The starting design was a 93-residue minibinder that sat against an SseB protein N-terminal domain-containing protein from Mycobacteriaceae, pairing two of its strands with target strands and laying a helix on the target's surface. All structures and binding effects described here were computed, and none was measured.

Target sequence: MKVFYSTPFGDTKDGRQKVFLLERDGVRYVPVFRSLDSMKAFYERMNRAAYMVLEGDVKTVMDTNRSIELMRSTGIVIDPCGDDPVEIPPTA

Starting binder sequence: SLRPVEVLNDPGVRLDKRYDAKRNEWRGRITRKDGSLIDLVLDGNLILTVRAPSDPDKELRAPVAASTKDISKLSDDDLETLFGQGAQAYLAQ

The predicted pose of the binder on its target:
């Protein structure tokens, strides 16, 4: 399944790295989107003024999460602010 | 319901950035803890280009969505977040 997404990583002036995720019941998710329009609507609600636009598929995003220690226990949520959000839990 | 969170990861990196008005570009350099460098350019067409001087054959180019077409109006925080994204995406490829 093809999706649009932004990498959750960011950085600050003081050298701290911020990682933007969604969370419920202690489980974290990377948001991904079926369309650019839904992506832009989501980040507008989150008051993000600039962000990378990447294309991929759900498998590739999950594989990327597993390659990063901080992200290994992170799932994916498709269209978190849409009418039919789909959560894919992290895999062990 | 899903709630937004920001998770702090403290890698101890340094970001230097400046706006080049002649080229209409934001230029950045991240210095990592090991002294390695990552260079970033956001141009006026909203394309982010990421390279490391130590690996000149490797490059990331990606579109950026922004709330303004005038990139000179992006805040320091916006650019720090964006350039952090670019650096991590570059390293992950």
């Amino acid at each position: 399944m093809k999706v649009f997404y932004s990498t959750p990583f960011g950085d600050t002036k003081d050298g701290r790295q911020k990682v933007f995720l969604l969370e419920r019941d202690g489980v974290r998710y990377v948001p991904v989107f079926r369309s650019l329009d839904s992506m832009k609507a989501f980040y507008e609600r989150m008051n993000r003024a600039a962000y990378m636009v990447l294309e991929g598929d759900v498998k590739t995003v999950m594989d990327t999460n597993r390659s990063i220690e901080l992200m290994r226990s992170t799932g994916i949520v498709i269209d978190p602010c849409g009418d039919d959000p789909v959560e894919i839990p992290p895999t062990a | 319901s899903l709630r937004p969170v920001e998770v702090l990861n403290d890698p101890g990196v340094r970001l230097d950035k400046r706006y080049d008005a002649k080229r209409n570009e934001w230029r950045g350099r991240i210095t990592r803890k090991d002294g390695s460098l990552i260079d970033l350019v956001l141009d006026g067409n909203l394309i982010l280009t990421v390279r490391a001087p130590s690996d000149p054959d490797k490059e990331l180019r990606a579109p950026v969505a922004a709330s303004t077409k005038d990139i000179s109006k992006l805040s320091d925080d916006d650019l720090e977040t964006l350039f952090g994204q670019g650096a991590q995406a570059y390293l992950a490829q």

The binder's first strand, Arg3 to Asn9, made backbone hydrogen bonds with target Glu23, Leu21, Val19 and Gln17. Just ahead of it, binder Leu2 rested on target Leu22, Tyr29 and Val77. Binder Pro63, Ala65 and Ser67 formed a second seam with target Val53, Tyr51 and Ala49. From the binder's helix, Glu80 met the target around Asp11, while Gln85 hydrogen-bonded to target Ser6 and the nearby backbone.

The first trial put tyrosine in place of Pro11 and arginine in place of Thr81, and it ranked about the same as the start. Pro11 had lain against target Arg16 and Gln17, whereas the tyrosine only grazed the surface. Arg81 reached target Arg48, but this brought two positive charges together, which may have cancelled the added packing. Neither change was kept.

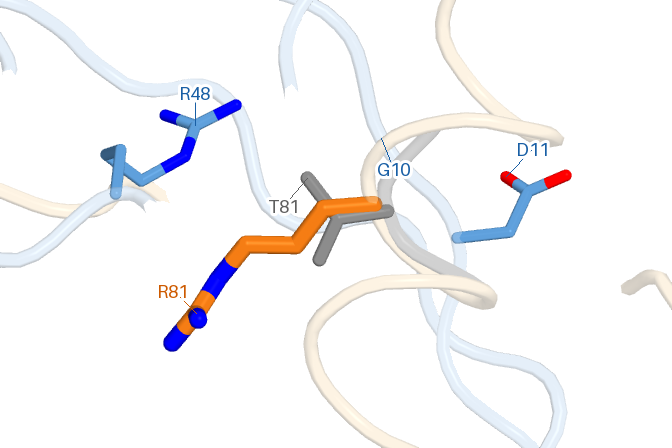
Arginine in place of binder Thr81, with the old side chain gray, the new one orange, and target Gly10, Asp11 and Arg48 blue. These views use one predicted model apiece and draw its polar contacts as dashes; some don't hold up in repeat predictions, and the text doesn't count them.

Glycine in place of Pro4 also scored level with the start. The proline ring had covered target Phe20 and Met46, and glycine gave up that hydrophobic contact. The patch apparently contributed little, or a new contact between binder Gln85 and target Tyr51 made up for it.

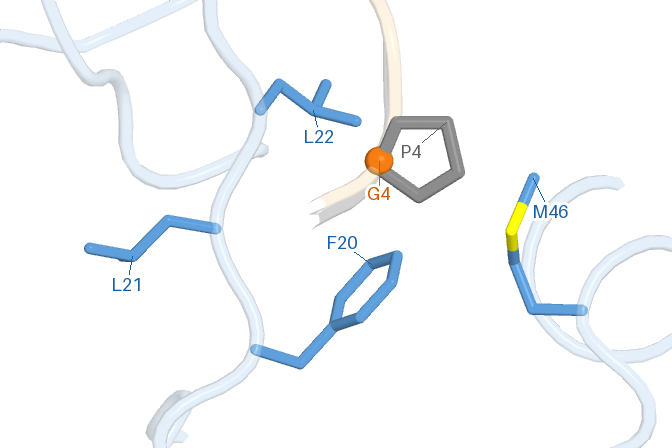
Glycine in place of binder Pro4, beside target Phe20, Leu21, Leu22 and Met46.

Next came leucine in place of Val64, glycine in place of Ala65 and methionine in place of Thr81, which left the ranking essentially unchanged. Gly65 kept the backbone bond to target Tyr51 but stopped packing against it, a role Leu64 picked up. Met81 leaned on target Gly10 and Arg48, while binder Ser67 lost its packing with target Ala49. The gains and losses seem to have balanced.

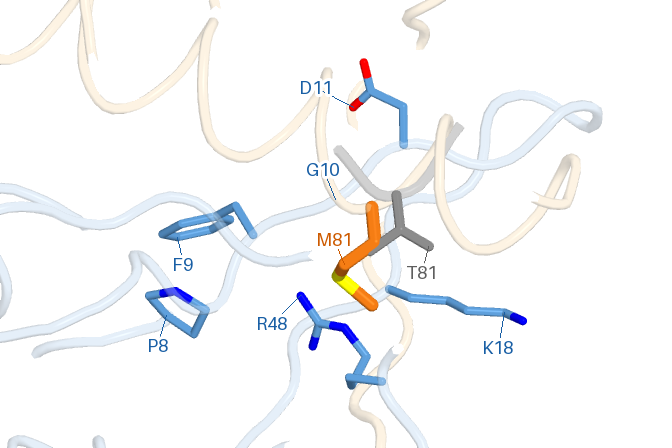
Methionine in place of binder Thr81, among target Phe9, Gly10, Asp11, Lys18 and Arg48.

With glutamine in place of Pro11, tyrosine in place of Pro63 and tryptophan in place of Asp76, the design was predicted to bind about as well as the start. Gln11 still touched target Gln17, and Tyr63 simply preserved the backbone bond to target Val53. Trp76 lost the aspartate's contact with target Lys13 and found no lasting partner, so neither aromatic ring added packing.

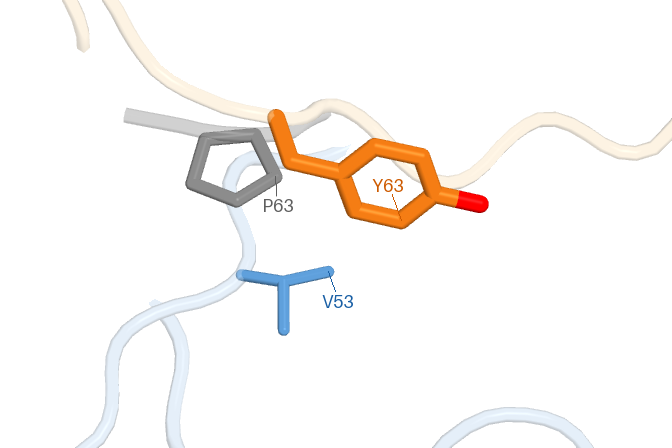
Tyrosine in place of binder Pro63, next to target Val53.

Methionine in place of Val5, together with proline in place of Ala66, ranked worse than the start. Met5 kept valine's contacts with target Leu21 and Glu23 and extended to Arg28, while position 66 stayed at the fringe of the interface. These contacts do not explain the drop. Proline fits poorly in most strands and methionine favors them less than valine, so either could have been responsible.

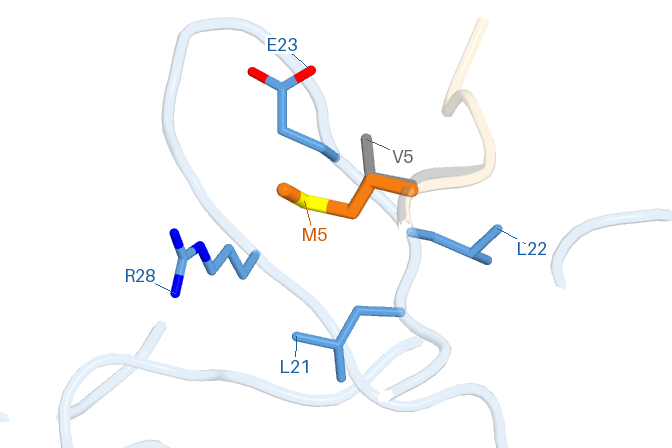
Methionine in place of binder Val5, near target Leu21, Glu23 and Arg28.

Arginine in place of Glu80 was predicted to bind more tightly than the start. Both residues made a backbone bond to target Asp11 and lay against target Lys13, but arginine added a salt bridge to Asp11. Removing a negative charge from beside that aspartate is a plausible reason, perhaps helped by the new pairing. This became the best design so far, and Arg80 was carried forward.

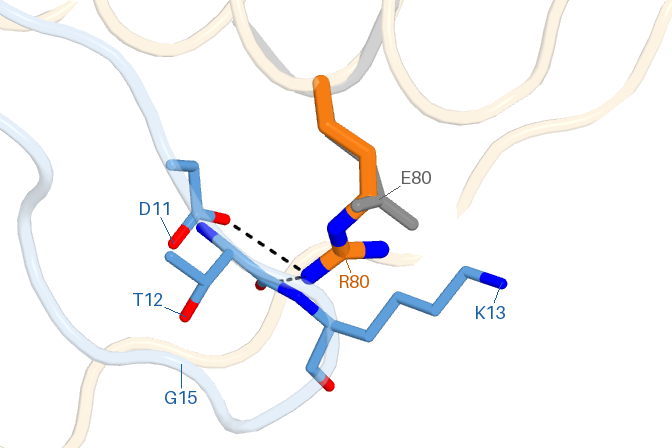
Arginine in place of binder Glu80, with target Asp11, Thr12 and Lys13.

On that background, tyrosine in place of Leu2 and isoleucine in place of Val7 scored above the best design so far. Tyr2 retained leucine's contacts, spread onto target Arg24 and Pro80, and hydrogen-bonded to target Glu87. A ring with a polar tip suits such a hydrophobic patch with a charged rim. Ile7 held the backbone bond to target Val19 and packed against Leu21 and Arg28 there. The two changes were not tested separately, and both were kept.

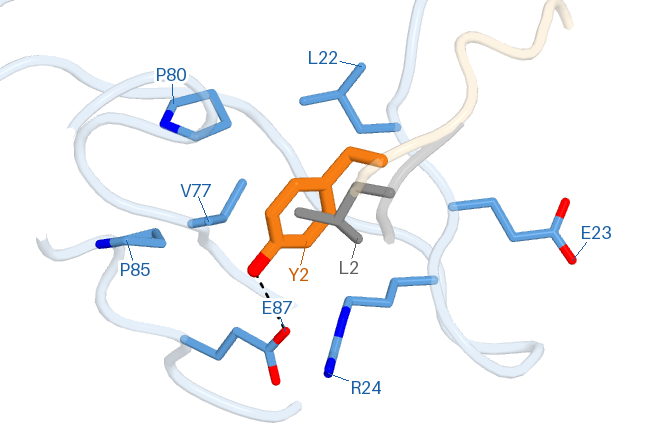
Tyrosine in place of binder Leu2, among target Leu22, Arg24, Val77, Pro80 and Glu87.

Glycine in place of Ile7 plus tyrosine in place of Leu82 ranked alongside this new best design. Gly7 kept only the backbone bond, and Tyr82 touched target Ala50 as well as Tyr51. Elsewhere, binder Ser67 and Leu74 let go of target Ala49 and Ala50, while binder Asp10 gained a salt bridge to target Arg16 and more packing formed around target Met52. That rearrangement may have offset the missing side chain.

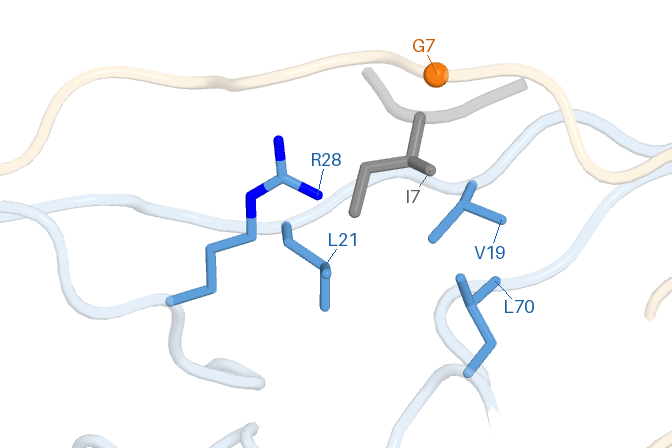
Glycine in place of binder Ile7, near target Val19, Leu21 and Arg28.

A trial of isoleucine in place of Val5 and tyrosine in place of Asp78 scored far below the best design so far. Ile5 added contacts with target Glu23 and Arg28, and position 78 shifted from target Ala49 to Ala50. Binder Ser67 and Leu74 again lost their hold on those alanines. Since the previous trial tolerated the same losses, they cannot by themselves account for so large a fall.

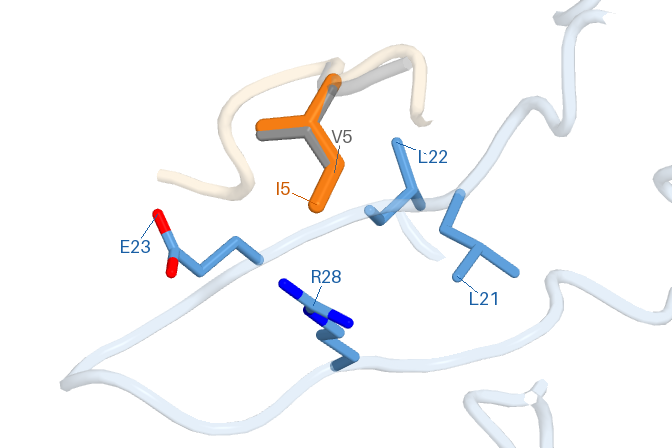
Isoleucine in place of binder Val5, beside target Leu21, Glu23 and Arg28.

Alanine in place of Pro4 with methionine in place of Leu8 was expected to make little difference. Ala4 still touched target Phe20 but no longer reached Met46, and Met8 lay along target Arg16 and Lys18 just as leucine had. As with the earlier glycine, position 4 seemed able to do without its ring.

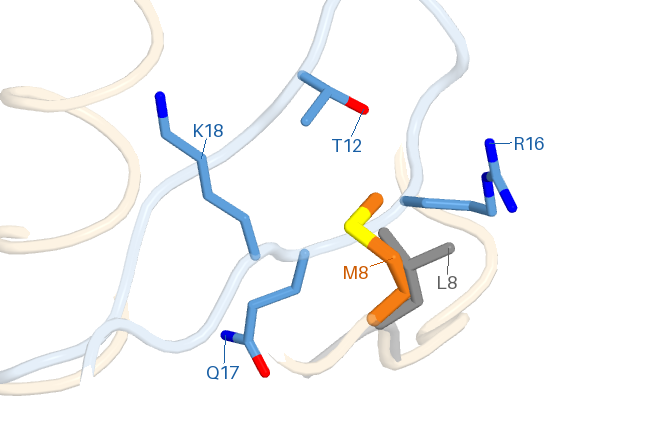
Methionine in place of binder Leu8, with target Arg16, Gln17 and Lys18.

Alanine in place of Gly84, a single change, was expected to hurt binding. Glycine had only brushed target Phe9 and Gly10, and the added methyl group pressed on target Gly10 and Asp11. Alanine normally stabilizes a helix relative to glycine, so the likely problem was a lack of room where this helix passed the target strand. A new contact can mean crowding.

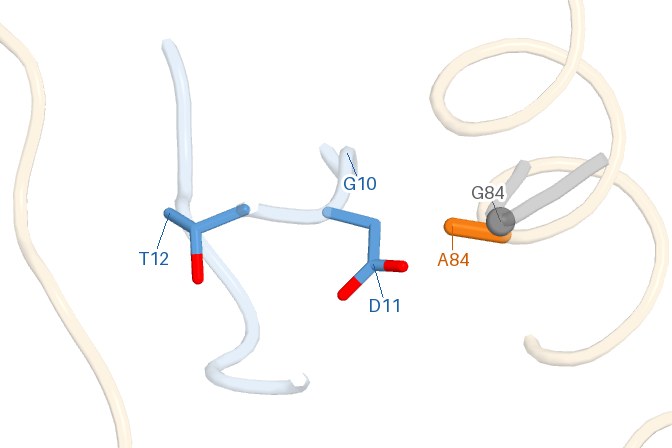
Alanine in place of binder Gly84, facing target Gly10, Asp11 and Thr12.

The design with glutamate in place of Ile7 and tyrosine in place of Arg80 scored on a par with the best so far and was not adopted. Glu7 traded packing on target Leu21 for a salt bridge with target Arg28. Tyr80 made the backbone bond to target Asp11 and rested on Thr12 and Lys13. In the comparison model, Arg80 touched only target Lys13, so its salt bridge was not a constant feature. Avoiding an acid at position 80 may matter more than supplying a base, although Glu7 could have masked a loss.

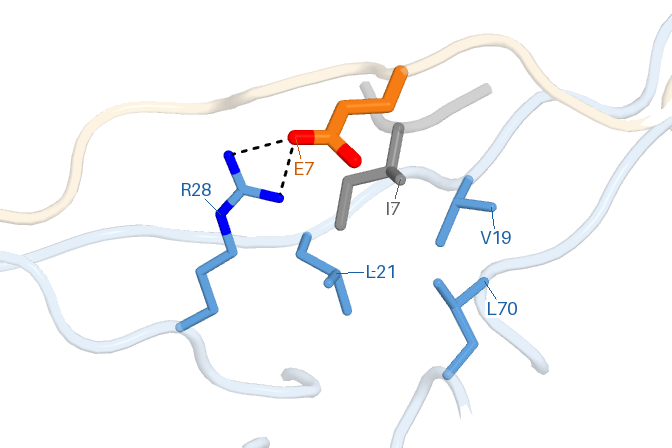
Glutamate in place of binder Ile7, near target Val19, Leu21, Arg28 and Leu70.

Glutamate in place of Arg3 and leucine in place of Ala65 gave a design predicted to bind more weakly. Arg3 had formed a salt bridge with target Glu23, and glutamate kept just the backbone bond while placing an acid near an acid. Leu65 reached beyond target Tyr51 to Lys40 and Val53. The charge reversal is a reasonable suspect, but the bulkier leucine cannot be cleared.

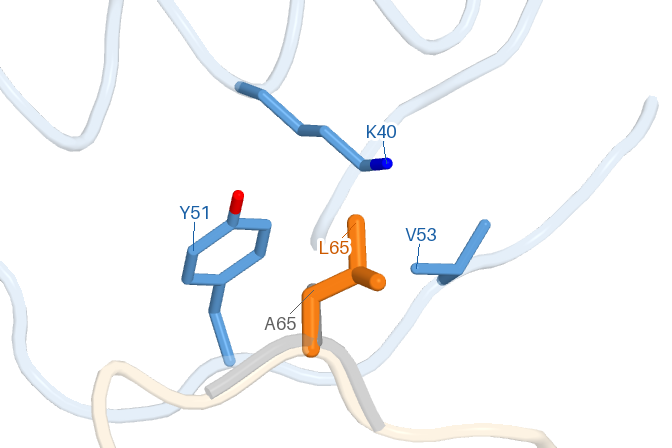
Leucine in place of binder Ala65, with target Lys40, Tyr51 and Val53.

When leucine in place of Arg3 was combined with tyrosine in place of Gly86, the design ranked far worse. The salt bridge to target Glu23 disappeared again. Tyr86 settled against target Met52, while binder Leu48 lost contact with that methionine and binder Pro63 lost its backbone bond to target Val53. This suggests that the large ring wedged part of the second seam open, though the two changes' costs cannot be separated.

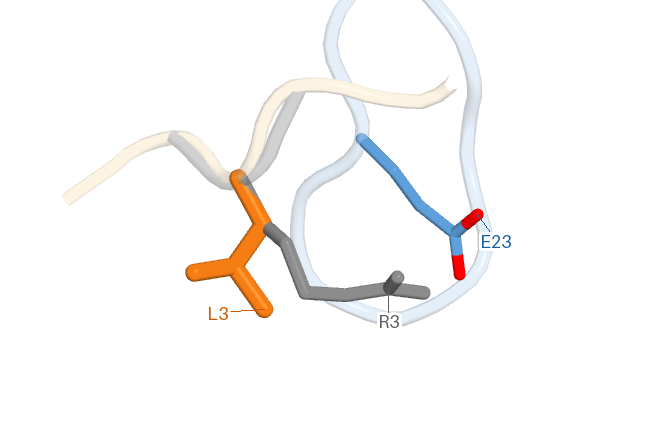
Leucine in place of binder Arg3, opposite target Glu23.

Methionine in place of Gln88, on its own, scored below the best design so far. Both side chains lay against target Phe9, so the contacts offer no clear explanation. Simply making that aromatic ring's neighbor more hydrophobic brought no predicted benefit.

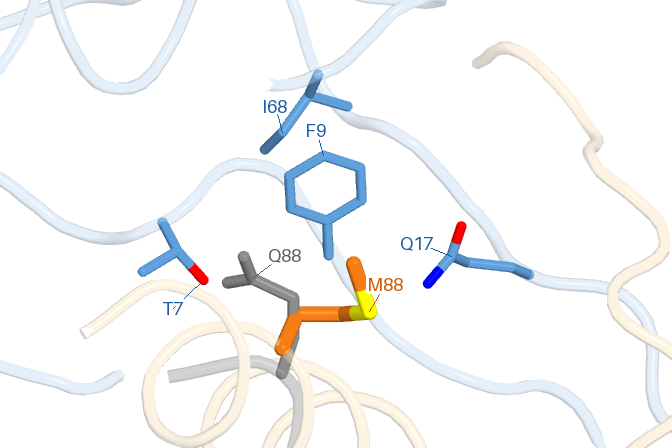
Methionine in place of binder Gln88, near target Thr7, Phe9, Gln17 and Ile68.

Valine in place of Asn9 along with glutamate in place of Gln85 was expected to hurt. Val9 preserved the backbone pairing with target Gln17 but lost asparagine's additional hydrogen bond to it, as well as the contact with target Leu70. Glu85 kept the glutamine's hydrogen-bond partners and gained a salt bridge to target Arg48. The cost may have come from the lost asparagine contacts, or from partly burying a charge where a neutral amide had been.

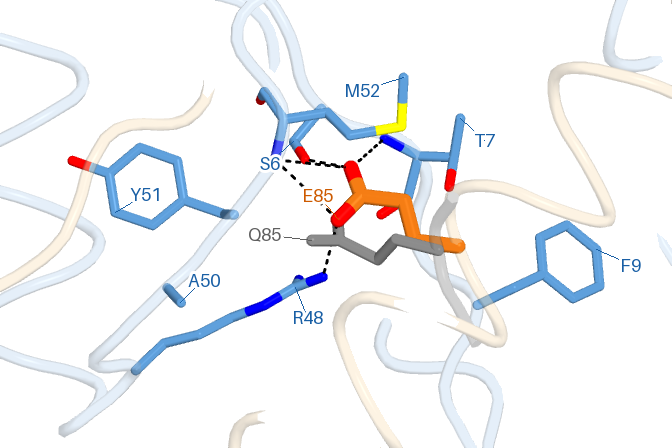
Glutamate in place of binder Gln85, among target Ser6, Thr7, Phe9, Arg48 and Met52.

Threonine in place of Pro11, methionine in place of Gln88 and asparagine in place of Ala92 together ranked better than the best design so far. Thr11 kept proline's contact with target Gln17 but not with Arg16, and Met88 again lay on target Phe9. Asn92 reached target Thr64, whereas alanine had had no consistent partner. Because Met88 alone had ranked worse, the gain presumably depended on one or both of its companions, possibly by extending the helix's footprint. All three changes were kept.

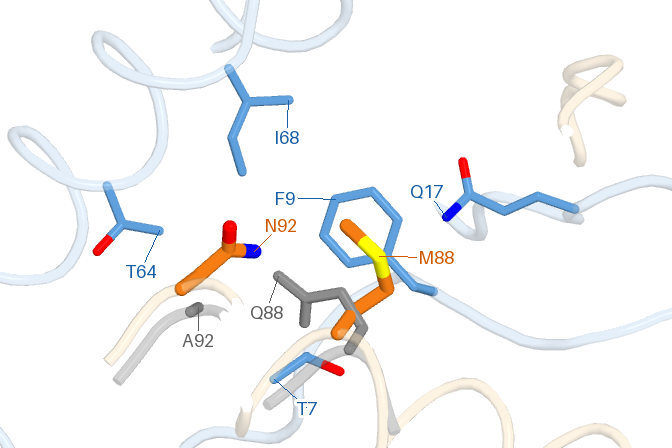
Methionine in place of binder Gln88 and asparagine in place of binder Ala92, with target Phe9, Gln17, Thr64 and Ile68.

That design was the best overall. It carried Tyr2, Ile7, Thr11, Arg80, Met88 and Asn92, ranked far better than the start, and had a confidently predicted interface.

Final binder sequence: SYRPVEILNDTGVRLDKRYDAKRNEWRGRITRKDGSLIDLVLDGNLILTVRAPSDPDKELRAPVAASTKDISKLSDDDLRTLFGQGAMAYLNQ

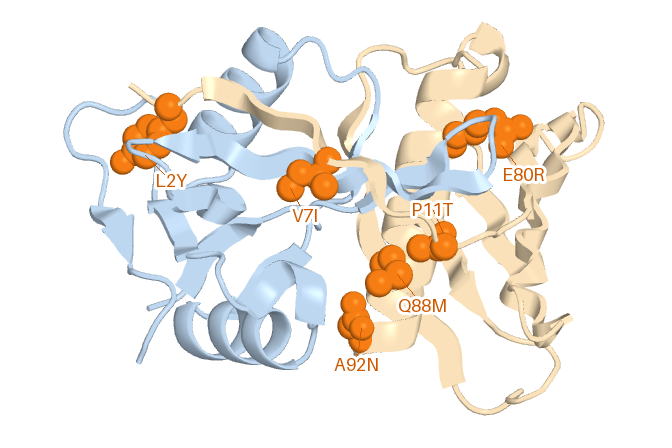
The whole final complex, with the target pale blue, the binder pale orange and the side chains that differ from the start as orange spheres.

For this target, the predictions favor a binder that keeps both backbone seams, one along target Gln17 to Glu23 and the other along target Ala49 to Val53. At the first seam, they favor a large ring with a hydrogen-bonding tip at binder position 2, a positive residue at 3 facing target Glu23, valine at 5 and a small amide at 9, though each preference rests on combined changes. Binder positions 4, 7, 8 and 11 appear more forgiving.

On the binder's helix, the predictions favor arginine over glutamate at 80 beside target Asp11, glycine at 84, and probably glycine at 86 and neutral glutamine at 85. Methionine at 88 was favored only in the company of Thr11 and Asn92. They argue against adding bulk where the helix runs close to the target, and, less conclusively, against giving up the charge at 3 or introducing leucine at 65, proline at 66 or tyrosine at 78.